# Designing a minibinder for an archaeal PUA-like domain

Our target is the rRNA small subunit methyltransferase F RNA-binding PUA-like domain-containing protein from a Candidatus Woesearchaeota archaeon.

Target sequence: MQTIKFLNAKEVKKIVQELVKQWGFCGSLDYAFLQTEKGNVHVISRDVGNLDLSKMRVNTIGLYFGEFLDDLRLSIEGSQIVGPHATKSVVSLTEPEMRKWMAGEELEKETSCEGFVIVRHGNDFLGCGKVASGGRILNYVPKARRVQSVY

Starting binder: DIIEQIKILLRRLRILYRFYRRVEEEEKDNDGKNSSKVKYAKEEIRFQMEQIIEQIIVLIIILINQ

Folding the sequences together gives this model.
């Protein structure tokens, strides 16, 4: 069993700074943050955060926000929290592109964005990717949140 | 805010449902070809939706007992 800990204010500030750096995040995050040793980040409402977590699984009462090691990768839930307040590096997908994306595929799509991007289709935020050479966007949606790429 | 958590989970559920419908449409367009891959994808989507529904139910129970 992997241990999980609540992040202190300094650690949360690092995550917020990364959100600003990567996506120009201009909102607020009224959540308790938790992180595993492998870098997985979860958020939980402060209303729920006074419960005894030793008796309840964080995956049941919290949201998987993403993974923070060197760079911050957002899950689909994380991108839905961050995306509405992102001011840069958001890429709109067409319907066919969204289908490929949800199947775990990378996209062939030109963009002026660099680095990590949040992808969206309409009002839905679908996680994040990384812009690569040759007009590609690599699919960085965490494996647990995608429909397996075998499709 | 528990309500905000539930809203985020509901939006993820909607995204999965939209993808499920698109997989079904793709299946019909391909005249059933790749049916094992499509069936596997639909099962995986349904499993993820079920997990989200369980999370929502737990959060609702917590909200009611406040």
């Amino acid at each position: 069993m992997q241990t999980i800990k609540f992040l202190n204010a300094k650690e949360v500030k690092k995550i917020v700074q990364e959100l600003v750096k990567q996506w120009g995040f201009c909102g607020s995050l009224d959540y308790a943050f938790l992180q595993t040793e492998k870098g997985n980040v979860h958020v939980i409402s402060r209303d729920v955060g006074n419960l005894d977590l030793s008796k309840m699984r964080v995956n049941t009462i919290g949201l998987y926000f993403g993974e923070f090691l060197d760079d911050l990768r957002l899950s689909i839930e994380g991108s839905q929290i961050v995306g509405p307040h992102a001011t840069k590096s958001v890429v709109s997908l067409t319907e066919p592109e969204m289908r490929k994306w949800m199947a775990g595929e990378e996209l062939e799509k030109e963009t002026s964005c660099e680095g990590f991007v949040i992808v969206r289709h309409g009002n839905d935020f679908l996680g994040c990717g990384k812009v690569a050479s040759g007009g590609r966007i690599l699919n960085y949606v965490p494996k647990a949140r995608r429909v397996q790429s075998v499709y | 805010d528990i309500i905000e958590q539930i809203k985020i989970l509901l939006r993820r559920l909607r995204i999965l449902y939209r993808f499920y419908r698109r997989v079904e449409e793709e299946e019909k367009d391909n005249d059933g070809k790749n049916s094992s891959k499509v069936k596997y994808a639909k099962e995986e989507i349904r499993f993820q939706m079920e997990q989200i529904i369980e999370q929502i139910i737990v959060l609702i129970i917590i909200l009611i007992n406040q």

Every structure and binding effect we discuss is a computer prediction rather than a measurement.

## 1. I2->L/L59->I

We begin with the binder's I2, in its first helix, which lies against target D47 and V48 and makes a backbone hydrogen bond to S45. L59, in its second helix, touches target I61.

Predicted affinity is essentially unchanged, so we keep the starting design. L2 adds a backbone bond to D47, while I59 loses steady contact. Either both changes matter little or they cancel.

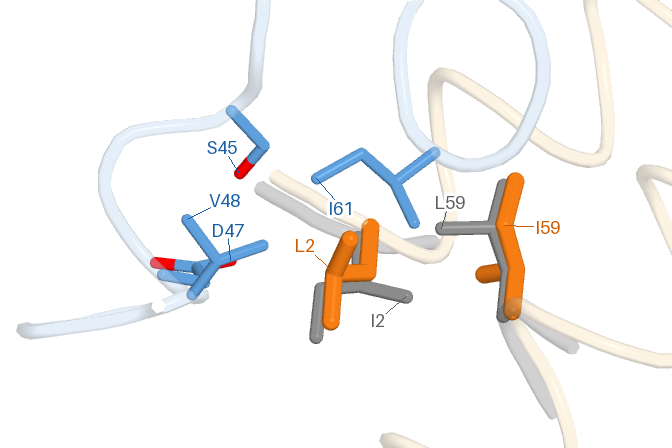
I2->L/L59->I beside target S45, D47, V48 and I61, with old side chains gray, new ones orange and target residues blue. Dashes in these pictures mark polar contacts in a single prediction; the text counts only contacts that most of the models share.

## 2. I2->Q/Y40->I

This mutant makes position 2 polar, beside target D47 and V48, and replaces Y40, which rests on target Q148 from the second helix.

It is a poorer predicted binder, and we drop it. Its placement is too uncertain to read contacts from. Glutamine may suit the hydrophobic V48 badly, but losing the tyrosine could also be responsible.

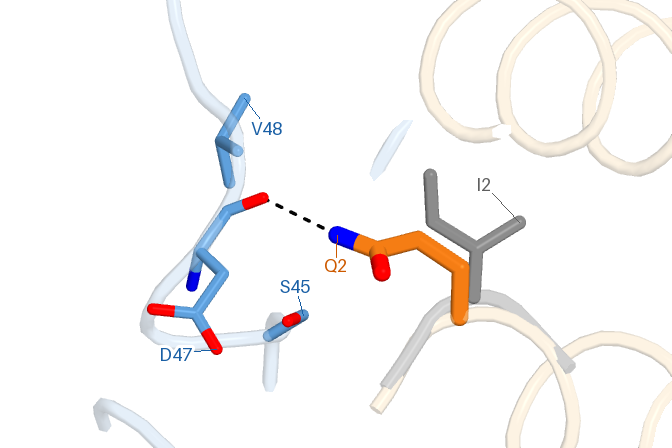
I2->Q with target S45, D47 and V48.

## 3. F19->T/Y40->L/E44->S/Q48->R

The binder's F19 covers target R99, M102, A103 and V147. On the second helix, Y40, E44 and Q48 line the target's tail, from R146 to Q148, with E44 and Q48 hydrogen-bonding to its backbone.

Predicted affinity decreases sharply, and no reliable complex emerges. Shortening residues 19 and 44 plausibly removes packing and a hydrogen bond, though we cannot apportion the blame. The starting design stays.

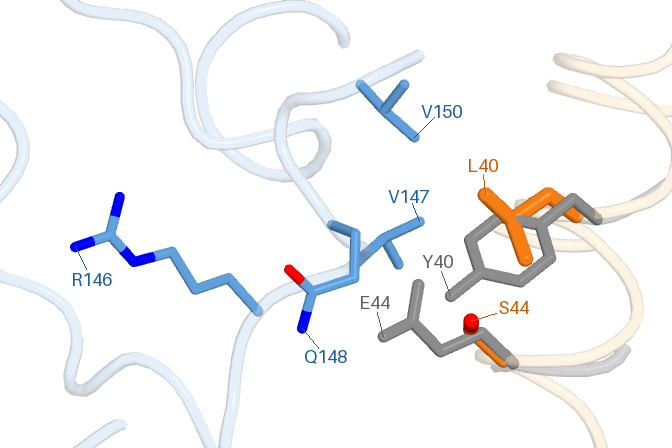
Y40->L/E44->S laid onto the earlier design's pose, with target R146, V147, Q148 and V150.

## 4. I8->L/R18->M

Both positions are on the binder's first helix. I8 nestles against target L63, E77 and I81, while R18 hydrogen-bonds to H121 and forms a salt bridge with D124.

The pair is expected to reduce affinity and is set aside. Again there is no trustworthy pose. Methionine cannot make a salt bridge, which offers one explanation; leucine's different branching offers another.

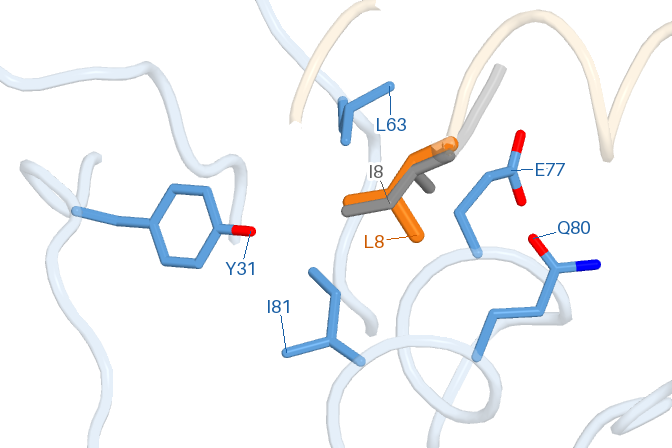
I8->L among target Y31, L63, E77, Q80 and I81.

## 5. I2->L/I52->F

We return to leucine at position 2, by target S45, D47 and V48. Its companion change is in the second helix, where I52 has no consistent contact with the target.

This mutant is a better predicted binder and becomes the best design so far. F52 reaches target E77 and R145, L2 again bonds to D47, and the binder's R12 picks up I76. Since I2->L brought no net gain in mutant 1, the likelier contributor is the phenylalanine, whose ring spans a gap that isoleucine leaves open.

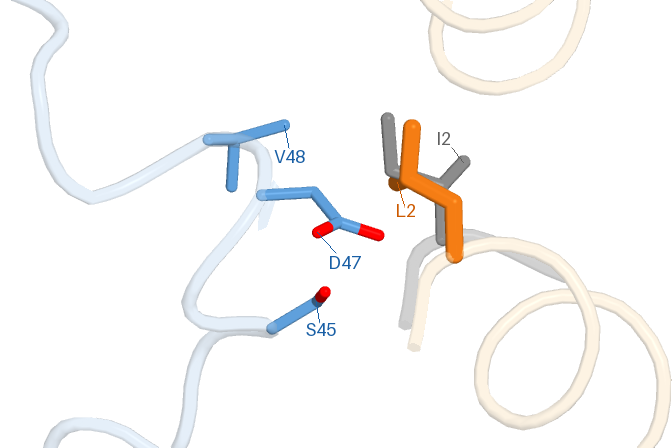
I2->L next to target S45, D47 and V48.

## 6. Q5->M/R22->H

In the first helix, Q5 touches target L63 and hydrogen-bonds to the backbone of S45 and I61. R22 forms a salt bridge with target E95 but also sits against the positive R99.

Predicted affinity increases, and we carry both changes forward. M5 gives up the hydrogen bonds and settles among target Y31, I44, S45, G62 and L63, a largely nonpolar patch that should suit a flexible, greasy side chain. H22 loses the salt bridge but hydrogen-bonds to R99, probably relieving repulsion. Either change could account for the gain.

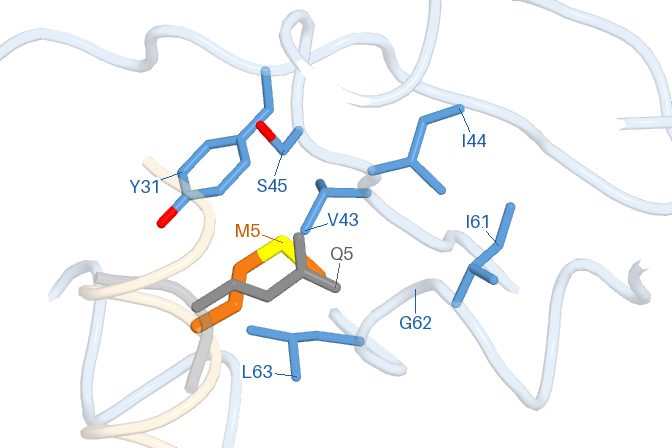
Q5->M surrounded by target Y31, V43, I44, S45, I61, G62 and L63.

## 7. E4->D/F19->H/F52->I/Q55->R

The binder's E4 only grazes target Y31. F19 contacts M102, A103 and V147, F52 meets E77 and R145, and Q55 hydrogen-bonds to the backbone of T60 and G62.

Together these changes are predicted to diminish binding, so mutant 6 stands. D4 remains marginal, H19 keeps only M102, and I52 falls out of contact. R55 bonds to the backbone of N59 and G62 and gains a salt bridge with E77, but that apparently cannot repay the lost packing.

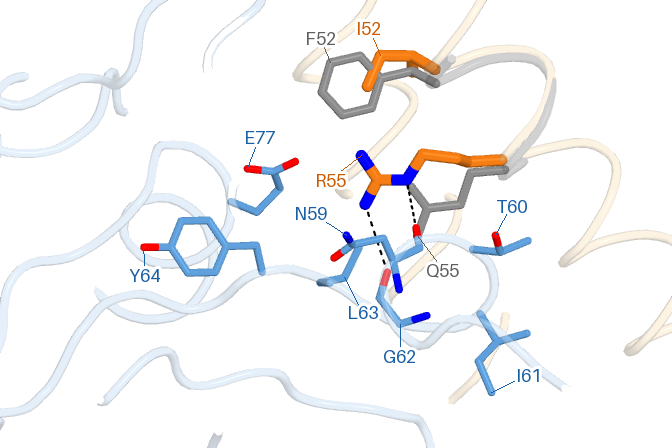
F52->I/Q55->R with target N59, T60, I61, G62, L63, Y64 and E77.

## 8. R12->D/E26->K/V38->A

Here we reverse charges on the first helix. R12 lies against target I76 and makes a salt bridge with E77. E26 touches the target's terminal Y151, which V38, on the second helix, just brushes.

The mutant is expected to enhance affinity, making it the best design so far. D12 sits uncomfortably near E77, but it gains a hydrogen bond to target Q80 and a salt bridge with R145. Meanwhile the binder's K26, N30, K33 and A38 gather around Y151, perhaps because alanine makes room. The gain could come from either site.

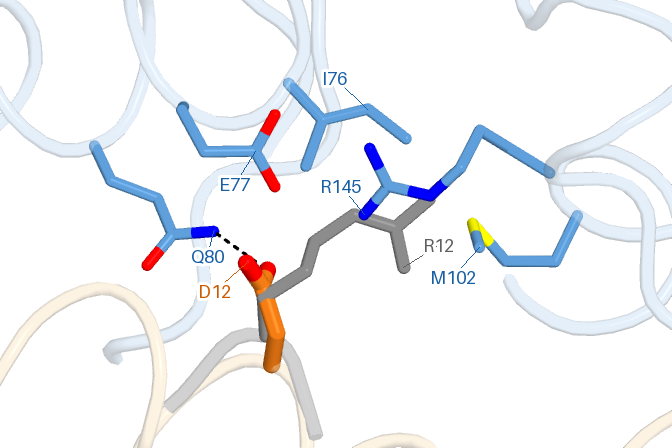
R12->D with target I76, E77, Q80, M102 and R145.

## 9. D1->Q/L10->I/Q48->Y

The binder's D1 hydrogen-bonds to target S45, close to the acidic D30 and D47. L10 has no lasting target contact. Q48 leans on target R145 and hydrogen-bonds to the backbone of A144 and R146.

We get a much poorer predicted binder and keep mutant 8. Q1 bonds to D30 and I10 stays out of contact. Y48, however, loses the backbone bonds and only skims the target, and the bridge from D12 to R145 disappears. The bulky ring probably disturbs this polar network.

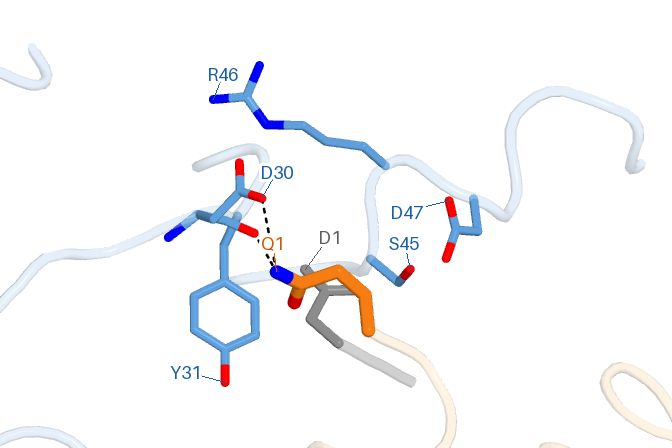
D1->Q near target D30, Y31, S45, R46 and D47.

## 10. V23->A/A41->V/Q48->Y/E54->I

Tyrosine again replaces Q48, the partner of target A144, R145 and R146. The other binder positions are peripheral: V23 brushes target Y151, A41 brushes Q148 and V150, and E54 makes no regular contact.

Predicted affinity decreases steeply, with no dependable pose, and we discard the mutant. Q48->Y is the change shared with mutant 9, which strengthens our suspicion without isolating it.

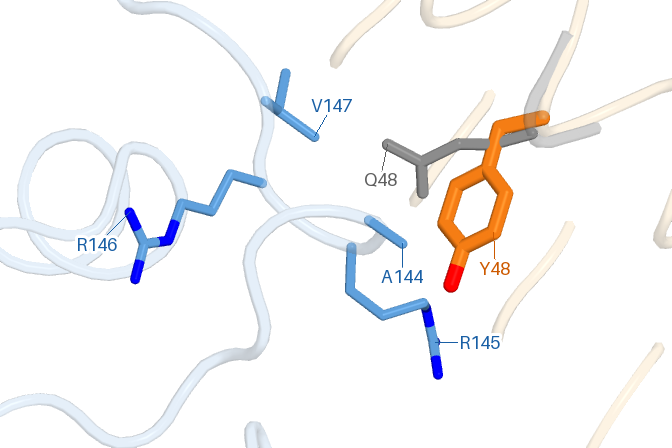
Q48->Y laid onto the earlier design's pose, with target A144, R145, R146 and V147.

## 11. L16->F/E27->W/F52->S

This mutant adds rings to the first helix and takes one from the second. L16 lightly touches target V147, E27 contacts Y151, and F52 rests against R145.

The combination is expected to reduce affinity, so we leave it behind. F16 reaches target I76 and M102, and W27 finds A103. But S52 contacts nothing steadily, and the binder's K26 and N30 let go of Y151. Those losses seem to outweigh the new packing.

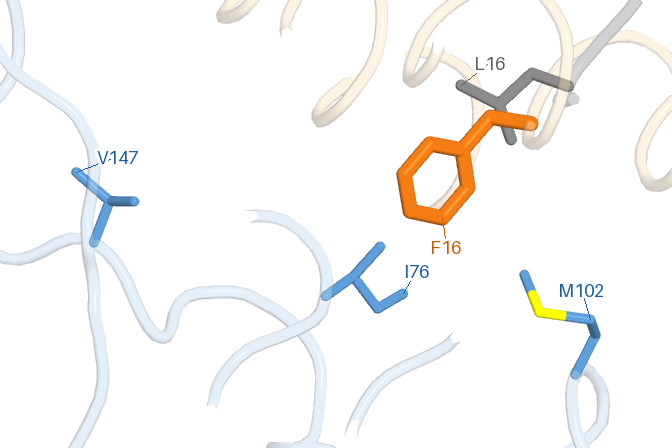
L16->F with target I76, M102 and V147.

## 12. I8->T/D12->M

These binder residues are a helical turn apart. I8 fits against target L63, E77, Q80 and I81, while D12 bonds to Q80 and R145 despite the nearby E77.

Predicted affinity decreases, and mutant 8 remains the best design so far. T8 no longer reaches Q80 or I81. M12 lies against I76 and E77 but forfeits aspartate's polar bonds. We may have put the wrong chemistry in both places: polar by L63, nonpolar by R145.

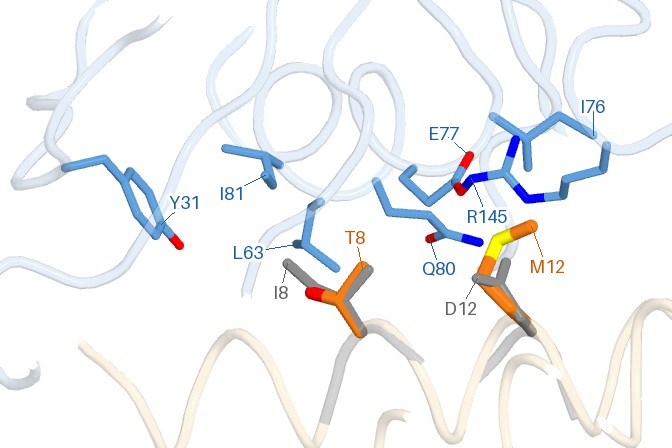
I8->T/D12->M with target Y31, L63, I76, E77, Q80, I81 and R145.

## 13. D1->S/E4->Q/K7->N/F19->L

The binder's D1 bonds to target S45 between the negative D30 and D47, E4 grazes Y31, and K7 has no stable contact. F19 spans target M98, R99, M102 and V147.

These changes are predicted to boost binding, and we adopt them all. S1 and Q4 make only faint contact, and N7 has no steady partner. Removing negative charge may help L2, which regains its contacts with D47. L19 keeps M98, M102 and V147, suggesting that this patch needs hydrophobicity more than a ring. No single change can claim the credit.

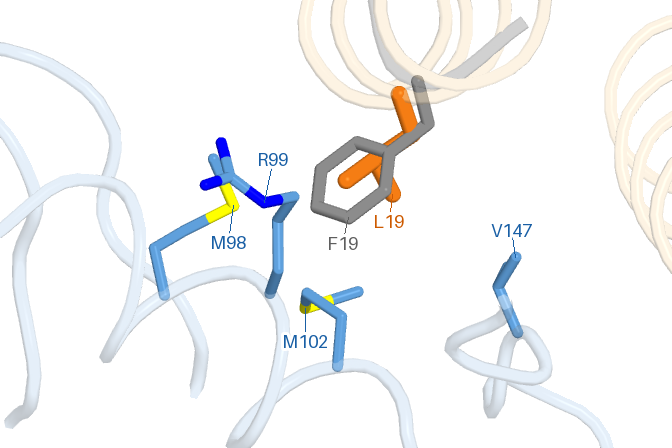
F19->L against target M98, R99, M102 and V147.

## 14. D12->S/N34->D/Q48->R/I62->V

The binder's D12 and Q48 both engage target R145, and also bond to Q80 and the neighboring backbone, respectively. N34, in the loop between the helices, touches target Y151, while I62 skims V48 and I61.

This is a far poorer predicted binder, so we stay with mutant 13. S12 loses its polar bonds, D34 slips away from Y151, and V62 meets target L51. R48 keeps the backbone bonds but no longer lies against R145. Removing a negative charge and adding a positive one near that arginine is a plausible cause.

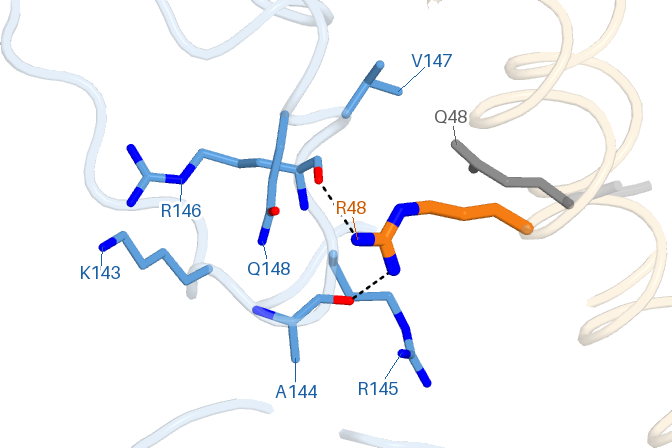
Q48->R alongside target K143, A144, R145, R146, V147 and Q148.

## 15. R11->K/Y40->R

R11, on the first helix, hydrogen-bonds to the backbone of target N123. Y40, on the second, now has only a glancing contact with target Q148.

Predicted affinity hardly moves, and neither change is kept. K11 trades the hydrogen bond for contact with target Q80, and R40 is as peripheral as the tyrosine. Both positions appear to allow some latitude.

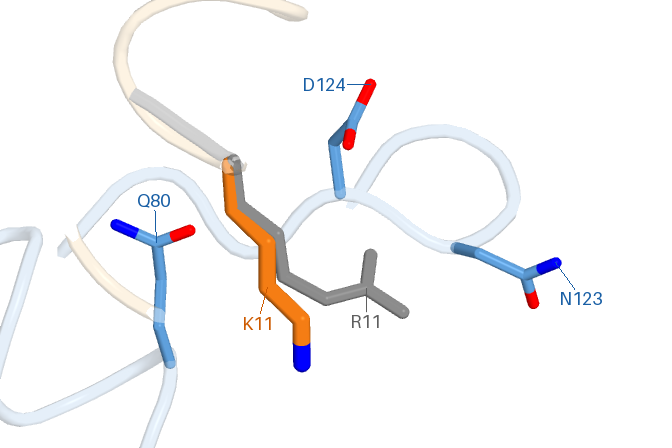
R11->K with target Q80, N123 and D124.

## 16. I8->V/L13->I

We shorten the binder's I8, which contacts target L63, E77, Q80 and I81, and swap L13, which has no consistent target partner.

The mutant is expected to bind about equally well, so we retain mutant 13. V8 loses I81 but keeps the rest, and I13 stays off the interface. Valine may be tolerated because it preserves both isoleucine's nonpolar character and its branching near the backbone.

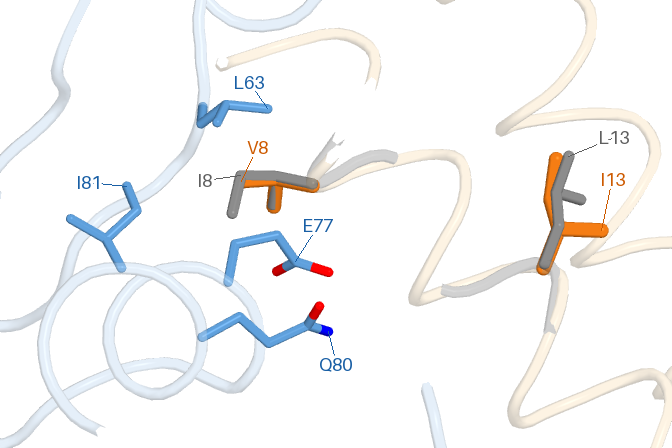
I8->V/L13->I with target L63, E77, Q80 and I81.

## What this target wants

The best design overall is mutant 13, which also carries the changes from mutants 5, 6 and 8. Its modelled interface is confident, and its predicted affinity is far higher than at the start.

Final binder: SLIQMINILLRDLRILYRLYRHVEEKEKDNDGKNSSKAKYAKEEIRFQMEQFIEQIIVLIIILINQ

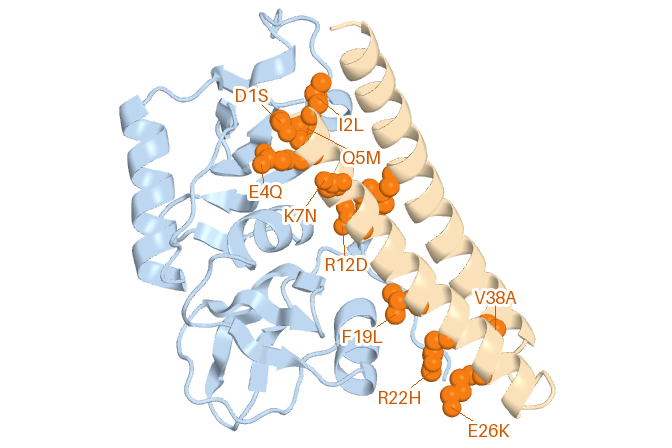
The final complex, with the target pale blue, the binder pale orange and side chains that differ from the start as orange spheres.

Because the changes came in groups, our lessons are inferences. Along the binder's first helix, the predictions favor nonpolar side chains: leucine or isoleucine at 2 for target V48, methionine at 5 for I44 and L63, isoleucine or valine at 8 for L63, and leucine or phenylalanine at 19 for M102 and V147.

Between these, they favor matched polar partners: the binder's D12 for target Q80 and R145, R18 for H121 and D124, and H22 for R99. On the second helix, the favored design keeps Q48 and Q55 bonded to the target's backbone and F52 against R145, while residues around the binder's loop cradle target Y151.

Above all, the predictions argue against replacing Q48 with tyrosine or arginine, a feature of every large loss. They also discourage polar residues at binder positions 2, 8 and 19, a smaller side chain at 52, and giving up the bridge from D12 to target R145.